# A nanobody against a Hymenobacter DUF695 protein

The surface covered by this nanobody lay across strands and loops of a DUF695 domain-containing protein from Hymenobacter. The strands presented a cluster of aromatic side chains, and beside them ran a loop that mixed acidic and nonpolar residues. All structures and outcomes here were computed by a predictive model rather than measured, so real binding could differ.

Target sequence: MKYICKLFLLLLLPLSSCFWGSEFEEKHITGKYYTSGYEHWQQPMSAVYLYFKETDDEVSEALIPEMLEAVGANERNIVLKGFGENHYYIARIVSDADRNTARKNILGPLDKSTFYQKLRQMNGDTALCFTHHYQML

Starting nanobody: QVQLQESGGGLVQAGGSLRLSCAASGTIFSDYTVGWYRQAPGKEREFVATILSTGGTSYADSVKGRFTISRDNAKNTVYLQMNSLKPEDTAVYYCAVLDYRRRPIFYWGQGTQVTVSS

In silico complex, binder last:
Amino acid sequence: MKYICKLFLLLLLPLSSCFWGSEFEEKHITGKYYTSGYEHWQQPMSAVYLYFKETDDEVSEALIPEMLEAVGANERNIVLKGFGENHYYIARIVSDADRNTARKNILGPLDKSTFYQKLRQMNGDTALCFTHHYQML
Amino acid sequence: QVQLQESGGGLVQAGGSLRLSCAASGTIFSDYTVGWYRQAPGKEREFVATILSTGGTSYADSVKGRFTISRDNAKNTVYLQMNSLKPEDTAVYYCAVLDYRRRPIFYWGQGTQVTVSS
Repeated sequence: MKYICKLFLLLLLPLSSCFWGSEFEEKHITGKYYTSGYEHWQQPMSAVYLYFKETDDEVSEALIPEMLEAVGANERNIVLKGFGENHYYIARIVSDADRNTARKNILGPLDKSTFYQKLRQMNGDTALCFTHHYQML
Repeated sequence: QVQLQESGGGLVQAGGSLRLSCAASGTIFSDYTVGWYRQAPGKEREFVATILSTGGTSYADSVKGRFTISRDNAKNTVYLQMNSLKPEDTAVYYCAVLDYRRRPIFYWGQGTQVTVSS
């Protein structure tokens, strides 16, 4: 009896891993801002871009022209990191606006030192850091 | 099914220039984000440049000021103008499209080899 139960548990675990591949997922950040990319089993999401949905069912072009390495948000701002040393962005959150206005409220690409300087100027002392991390492909 | 074909690669000496082209069939580029990526032997594929449908562009730090991405929507083609080429630019260059119309899906080309000799 013990041997049979252990055997079934071991067989199920490997099979479960093999059946779960990547799939496209949208993740809500705040307001009308979303990320989308490919979810992977036991790995970071890949091919992640930032989007702004004017309506819930809308599919649109990304707000910034690159894949994201990291994202964070608070009530006022979204911080974004592309791949590379000088690929930082700060998006001021807009609530009653179109996508064009949302795009115009994105500052970047910035180098690291300029990013943290601007973030302090725009966000004050609120704790805003990169909380989600992604892989490129 | 979308198909992408890169062209314009080859062998060039350091300091030289090449222009890569990415032509699409089965879709229209004008509504899509298009990018260039590259992969050197033994390295991971890396971002080079991207262009939004609205014309916004972004570049990898290593190519900024030397490479220019552009699109010609009438020809359904995206270009990568590569100037001041360096040996470290040697790689296979890939075109990629993000299709938003049905479900955001990446379409990749087969790649074109760029070799920069010293």

Residues are numbered sequentially along each chain, without an antibody numbering scheme. Of the binder's three variable loops, CDR1 and CDR2 met the target loop around E61 and P65, while CDR3 covered target F24, Y49 and Y51. The binder's framework reached target H87, M136 and L137. Each step was made from, and compared with, the best design so far, called the reference.

## Around the target's E61 loop

The first step was T33->N in CDR1, and its predicted effect was negative. Binder T33 had hydrogen bonded to target E61, whereas the variant could not be placed reliably on the target. Asparagine can also donate a hydrogen bond, but its different reach and shape may have suited this carboxylate less well. The starting design remained the reference.

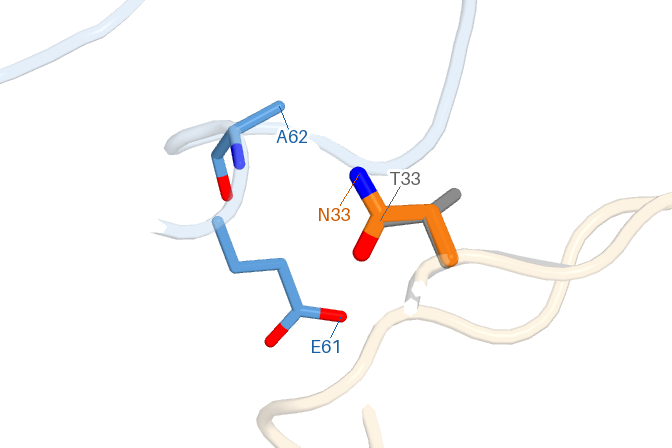
T33->N laid onto the earlier pose near target E61 and A62, with the old side chain gray, the new one orange and target residues blue. The close-ups each come from a single predicted structure, whose polar contacts are dashed; the description keeps to bonds found in a majority of the models.

L52->F/Y100->F, spanning CDR2 and CDR3, was predicted to diminish binding and was dropped. Binder L52 had rested against target E61, I64 and P65. Binder Y100 had touched target Y51, V59, S60 and E61 and hydrogen bonded to the backbone of A62. No dependable complex emerged, and this step alone could not separate the two mutations.

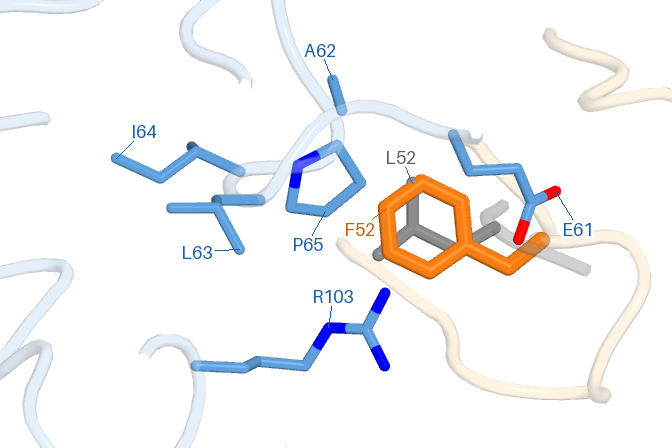
L52->F beside target E61, I64 and P65.

The pair I51->V/L98->W was predicted to be harmless, though no improvement. Binder position 51 made no lasting target contact with either side chain. In CDR3, tryptophan kept the leucine's contact with target Y49 and also reached Y51. Touching more of the aromatic cluster did not make this a better design, so the reference stayed.

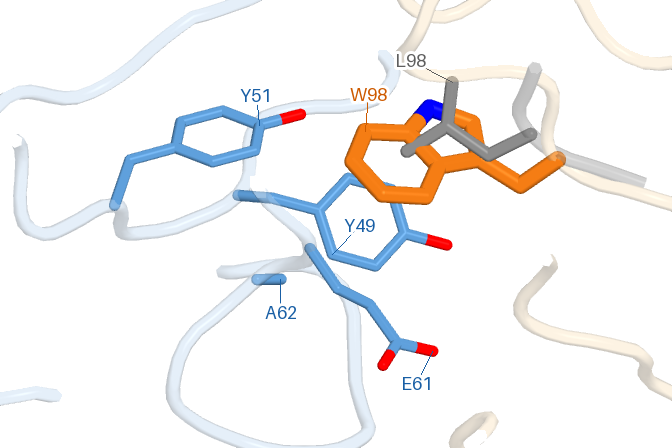
L98->W with target Y49, Y51, E61 and A62.

For S53->Y/F106->K, the predicted effect was strongly negative. Binder S53 had hydrogen bonded to target E61 through backbone and side chain, and binder F106 had lain against target A47, Y49 and M67. The variant had no trustworthy placement and was discarded. Crowding the glutamate or putting a charge on a largely nonpolar patch could each have been responsible.

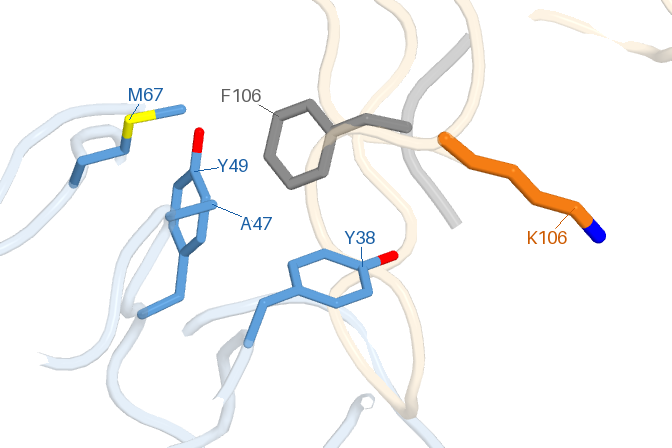
F106->K laid onto the earlier pose, among target Y38, A47, Y49 and M67.

Y100->F by itself had a neutral predicted effect and was not kept. Phenylalanine touched target Y51, E61 and A62 but lacked the hydroxyl to bond with the A62 backbone, and binder D61 gained a contact with target G84. The hydroxyl therefore seemed dispensable, which pointed to L52->F as the likely problem in the earlier pair.

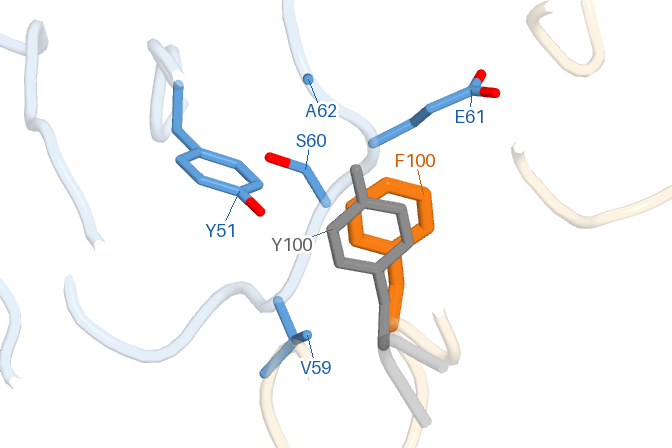
Y100->F near target Y51, E61 and A62.

Y100->K was predicted to leave binding about the same. Lysine touched only target E61, binder T50 lost its hydrogen bond to the backbone of target P65, and binder F106 lost contact with target Y49. Despite its broad footprint, the tyrosine had apparently contributed little that was essential. The reference was unchanged.

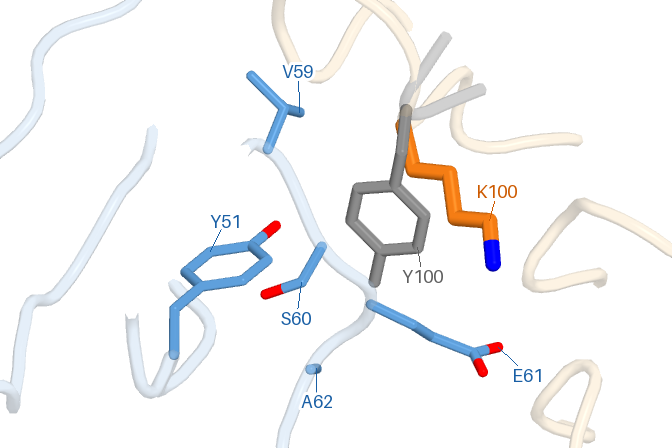
Y100->K near target Y51, V59, S60 and E61.

L52->R was predicted to be harmful and was set aside. Leucine's packing against target E61, I64 and P65 gave way to an uncertain complex. An arginine near a glutamate can look attractive, but this site probably favored a compact nonpolar group against the isoleucine and proline.

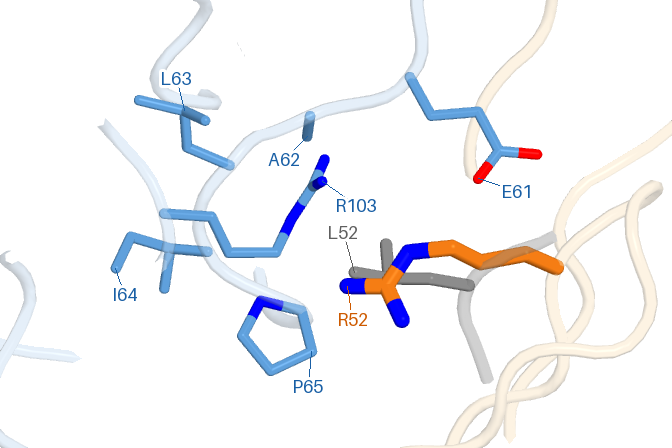
L52->R beside target E61, I64, P65 and R103.

## The aromatic strands and the neighboring loop

P104->Q in CDR3 was predicted to boost binding greatly. Proline had touched target F24 and bonded through its backbone to target Y38. Glutamine packed against target F24, S36 and Y51, with hydrogen bonds to Y51 and to the backbones of S36 and A47. The backbone of binder R103 took over the bond to Y38.

Binder Y37 lost contact with target M67, and binder T50 lost its bond to target P65. Proline restricts the backbone, so replacing it may have let CDR3 settle better against the strands. This variant became the reference.

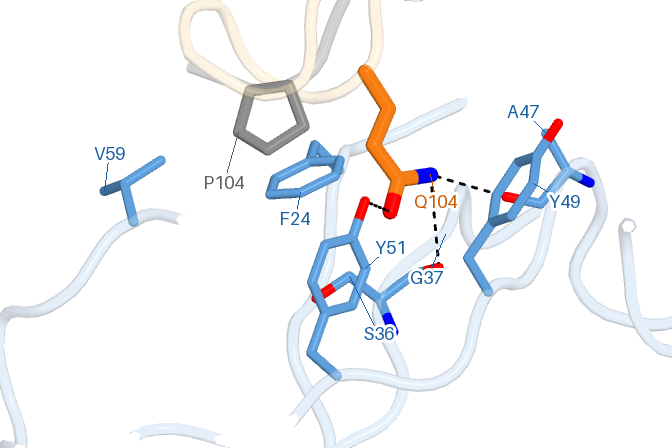
P104->Q among target F24, S36, A47 and Y51.

Q104->L came next, with a neutral predicted effect. Leucine lay against target F24, S36, G37 and Y38 and bonded to Y38 through its backbone, while binder R101 reached target V59. Leucine cannot make glutamine's side-chain hydrogen bonds, so the previous gain probably owed more to replacing proline with a longer, more adaptable residue. Glutamine was retained.

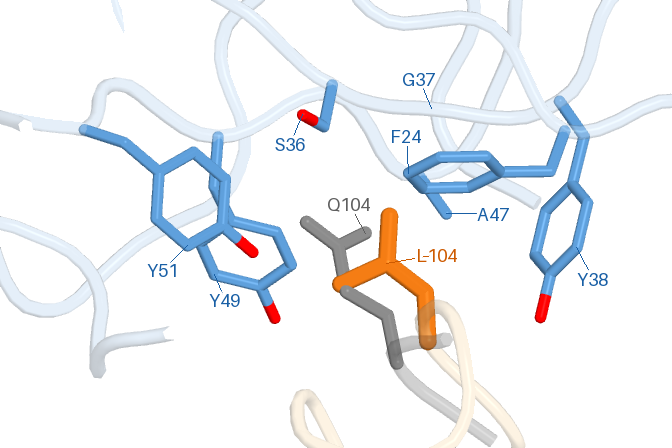
Q104->L among target F24, S36, G37 and Y38.

On its own, S53->Y was predicted to be very harmful and was rejected. Serine's hydrogen bonds had held target E61, but with tyrosine no reliable arrangement was found. Both residues carry a hydroxyl, yet tyrosine holds it beyond a bulky ring that probably did not fit. This mutation could have sufficed to spoil S53->Y/F106->K, leaving the lysine's effect unknown.

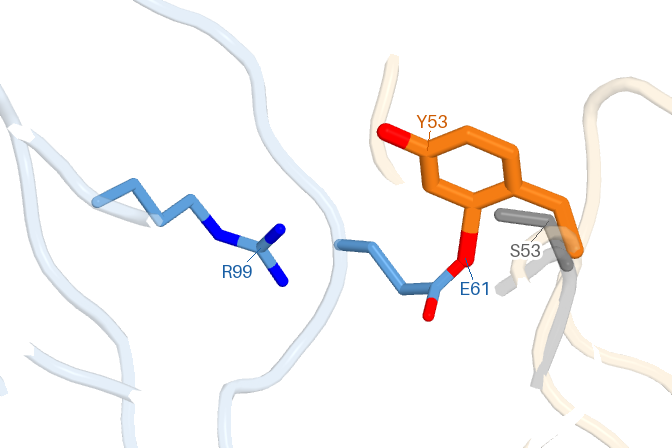
S53->Y with target E61 and R99.

The predicted effect of L98->F was negative, so leucine stayed. Phenylalanine still touched target Y49, but binder Q104 lost its packing against target S36 and its bonds to the S36 and A47 backbones. The ring may have disturbed the seating of CDR3. The contacts explained this only partly, since L104 had managed without those bonds and the larger W98 had been tolerated in an earlier background.

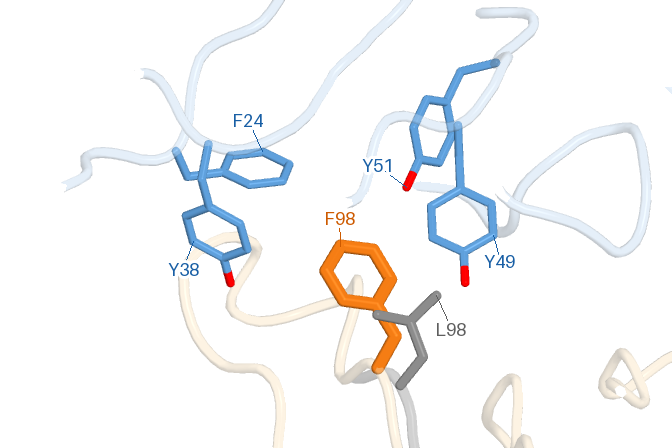
L98->F near target F24, Y38, Y49 and Y51.

L52->W/R103->K was predicted to diminish binding sharply and was not adopted. In the reference, binder L52 sat against target E61, I64 and P65, and binder R103 touched target F24 and bonded through its backbone to Y38. The variant's position on the target was unresolved. Earlier results at position 52 made the bulky tryptophan a suspect, although the lysine was never tested alone.

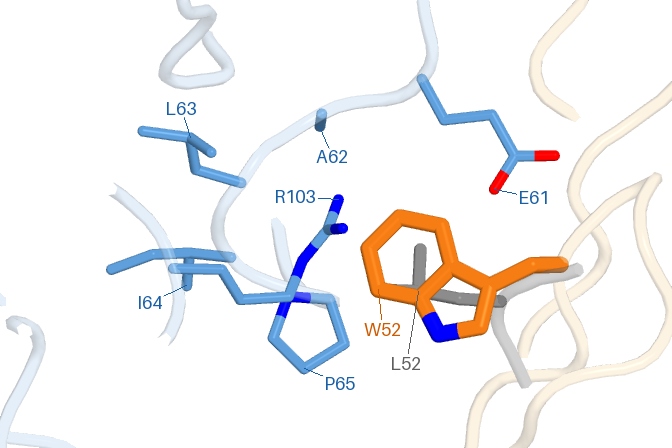
L52->W beside target E61, I64 and P65.

## Across the CDR2 and CDR3 surfaces

G56->W in CDR2 was predicted to be helpful. Glycine had only grazed target P65, whereas tryptophan spread over target I64, P65, Y89, R103 and I106. Binder T54 also met the target's R103 and binder T33 packed against target E61, while binder F47 lost contact with target M136. The broad indole ring probably helped by covering surface that glycine had left open. The new reference carried both W56 and Q104.

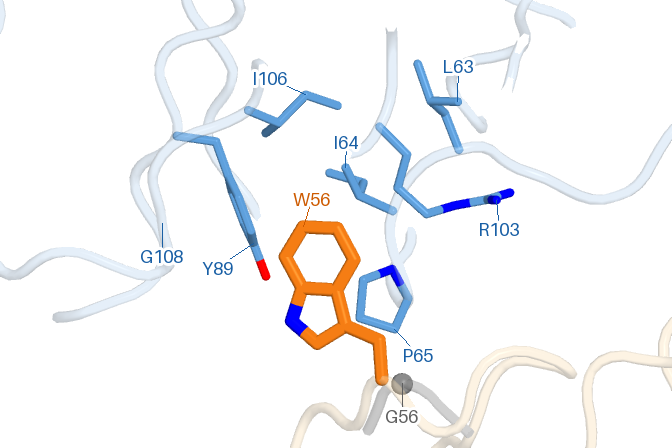
G56->W with target I64, P65, Y89, R103 and I106.

With Y100->Q, the predicted effect was neutral. Tyrosine in this reference touched target V59, S60 and E61. Glutamine touched target Y51, S60 and E61, and binder R101 picked up V59. As with lysine, an aromatic ring seemed unnecessary here, but the exchange offered no advantage and tyrosine stayed.

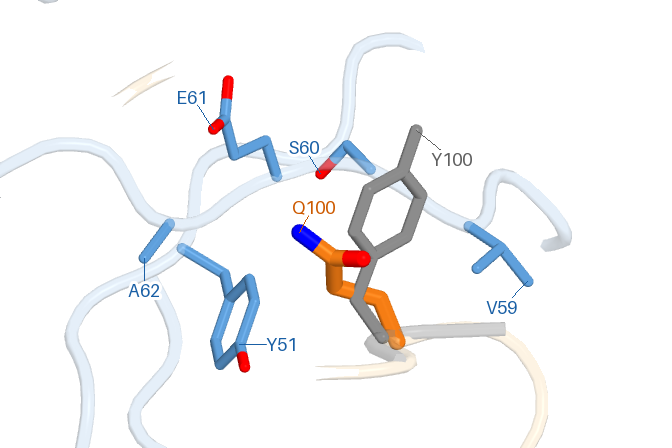
Y100->Q near target Y51, V59, S60 and E61.

L52->G/Y100->R was predicted to be severely harmful and was discarded. Binder L52 and Y100 had flanked target E61, and without them no convincing complex formed. Glycine removed the side chain that had covered target I64 and P65, a plausible cause given the tolerance seen at position 100. A contribution from arginine could not be excluded.

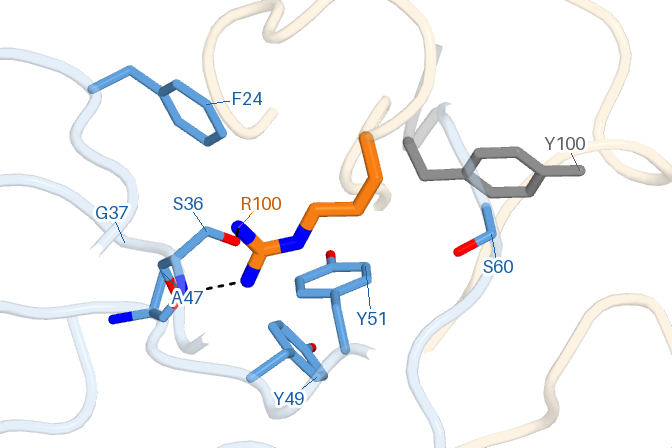
Y100->R with target F24, Y49, Y51 and S60.

S58->K/Q104->P had a strongly negative predicted effect. Binder S58 had packed against target P65 and E66 and hydrogen bonded to E66. In the variant the nanobody sat differently, and lysine touched target M136 instead of pairing with that glutamate. Proline still contacted the aromatic cluster, though without glutamine's side-chain bonds. Undoing the earlier gain at position 104 probably mattered, but the lysine's share was unknown. Neither mutation was kept.

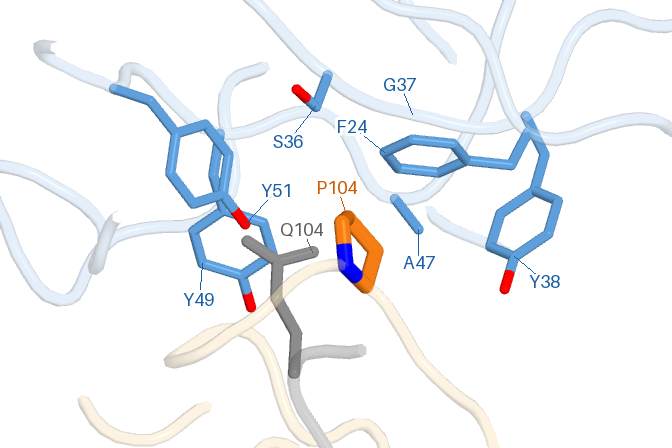
Q104->P among target F24, S36, Y38 and Y51.

Together, T50->S/I105->R were predicted to boost binding, and both entered the reference. Binder T50 had rested against target P65, whereas serine hydrogen bonded to that residue's backbone. Binder position 105 only brushed target Y38 before and after, and binder T33 lost its packing against target E61. The smaller serine may have positioned its hydroxyl more easily, and arginine may have suited a peripheral site, but neither mutation was isolated.

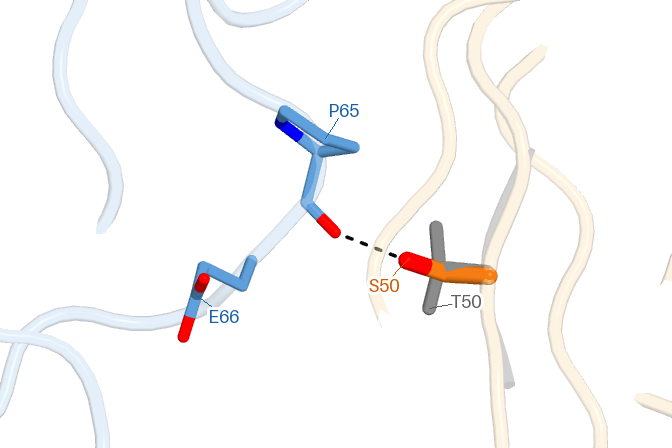
T50->S beside target P65 and E66.

Y59->F was predicted to be harmless but brought no gain, so tyrosine remained. Binder position 59 hydrogen bonded to target H87 through its backbone in both designs. A main-chain contact does not need the side-chain hydroxyl, which probably explained the indifference.

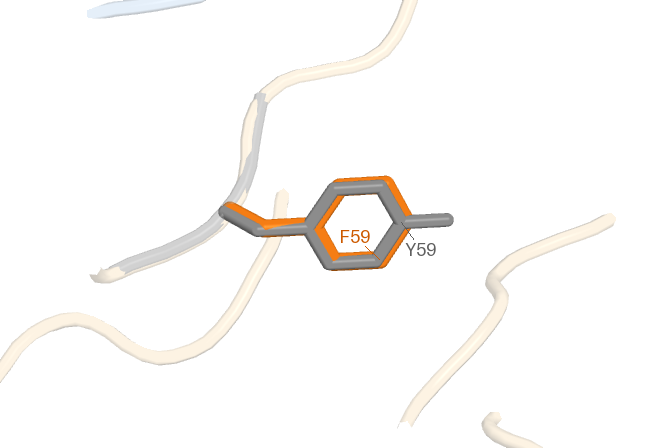
Y59->F, with no target residue close enough to be drawn.

## The whole interface

The best design overall carried T50->S/G56->W/P104->Q/I105->R. It was predicted to bind far better than the starting nanobody, and its interface was modelled with confidence.

Final nanobody: QVQLQESGGGLVQAGGSLRLSCAASGTIFSDYTVGWYRQAPGKEREFVASILSTGWTSYADSVKGRFTISRDNAKNTVYLQMNSLKPEDTAVYYCAVLDYRRRQRFYWGQGTQVTVSS

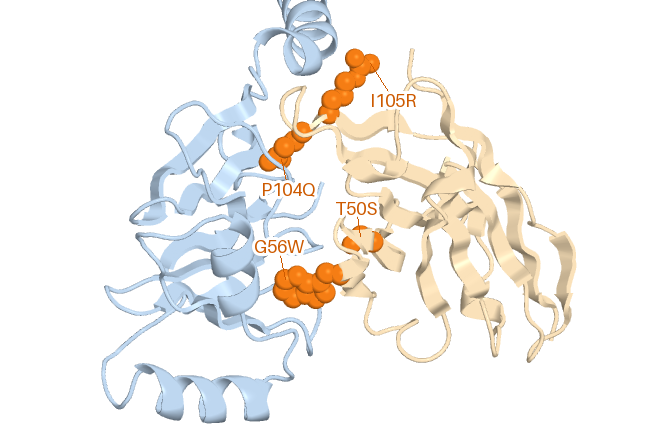
The final complex, with the target pale blue, the binder pale orange and side chains that differ from the start as orange spheres.

Along the target's E61 loop, the predictions favored small hydroxyl-bearing residues around a medium-sized nonpolar one. Binder T33 and S53 held target E61, binder S50 bonded to the backbone of target P65, and binder S58 bonded to target E66. Binder L52 fitted against target I64 and P65. Bulk was welcome at binder position 56, where tryptophan extended the interface to target Y89, R103 and I106.

Over the aromatic strands, the predictions favored glutamine or leucine over proline at binder position 104, with leucine a sound choice at 98. Binder F106 covered target M67 and L137, and binder D61 and the Y59 backbone held target H87, although the need for these contacts was not separately tested. Binder position 100 accepted aromatic, polar and charged side chains, and arginine at 105 was supported only in combination with S50.

The binder changes that the predictions argued against were asparagine at 33, tyrosine at 53, phenylalanine at 98 alongside Q104, and a return to proline at 104. They also favored leaving L52 alone: every design that replaced it fared worse, although only arginine was tried there without a second mutation.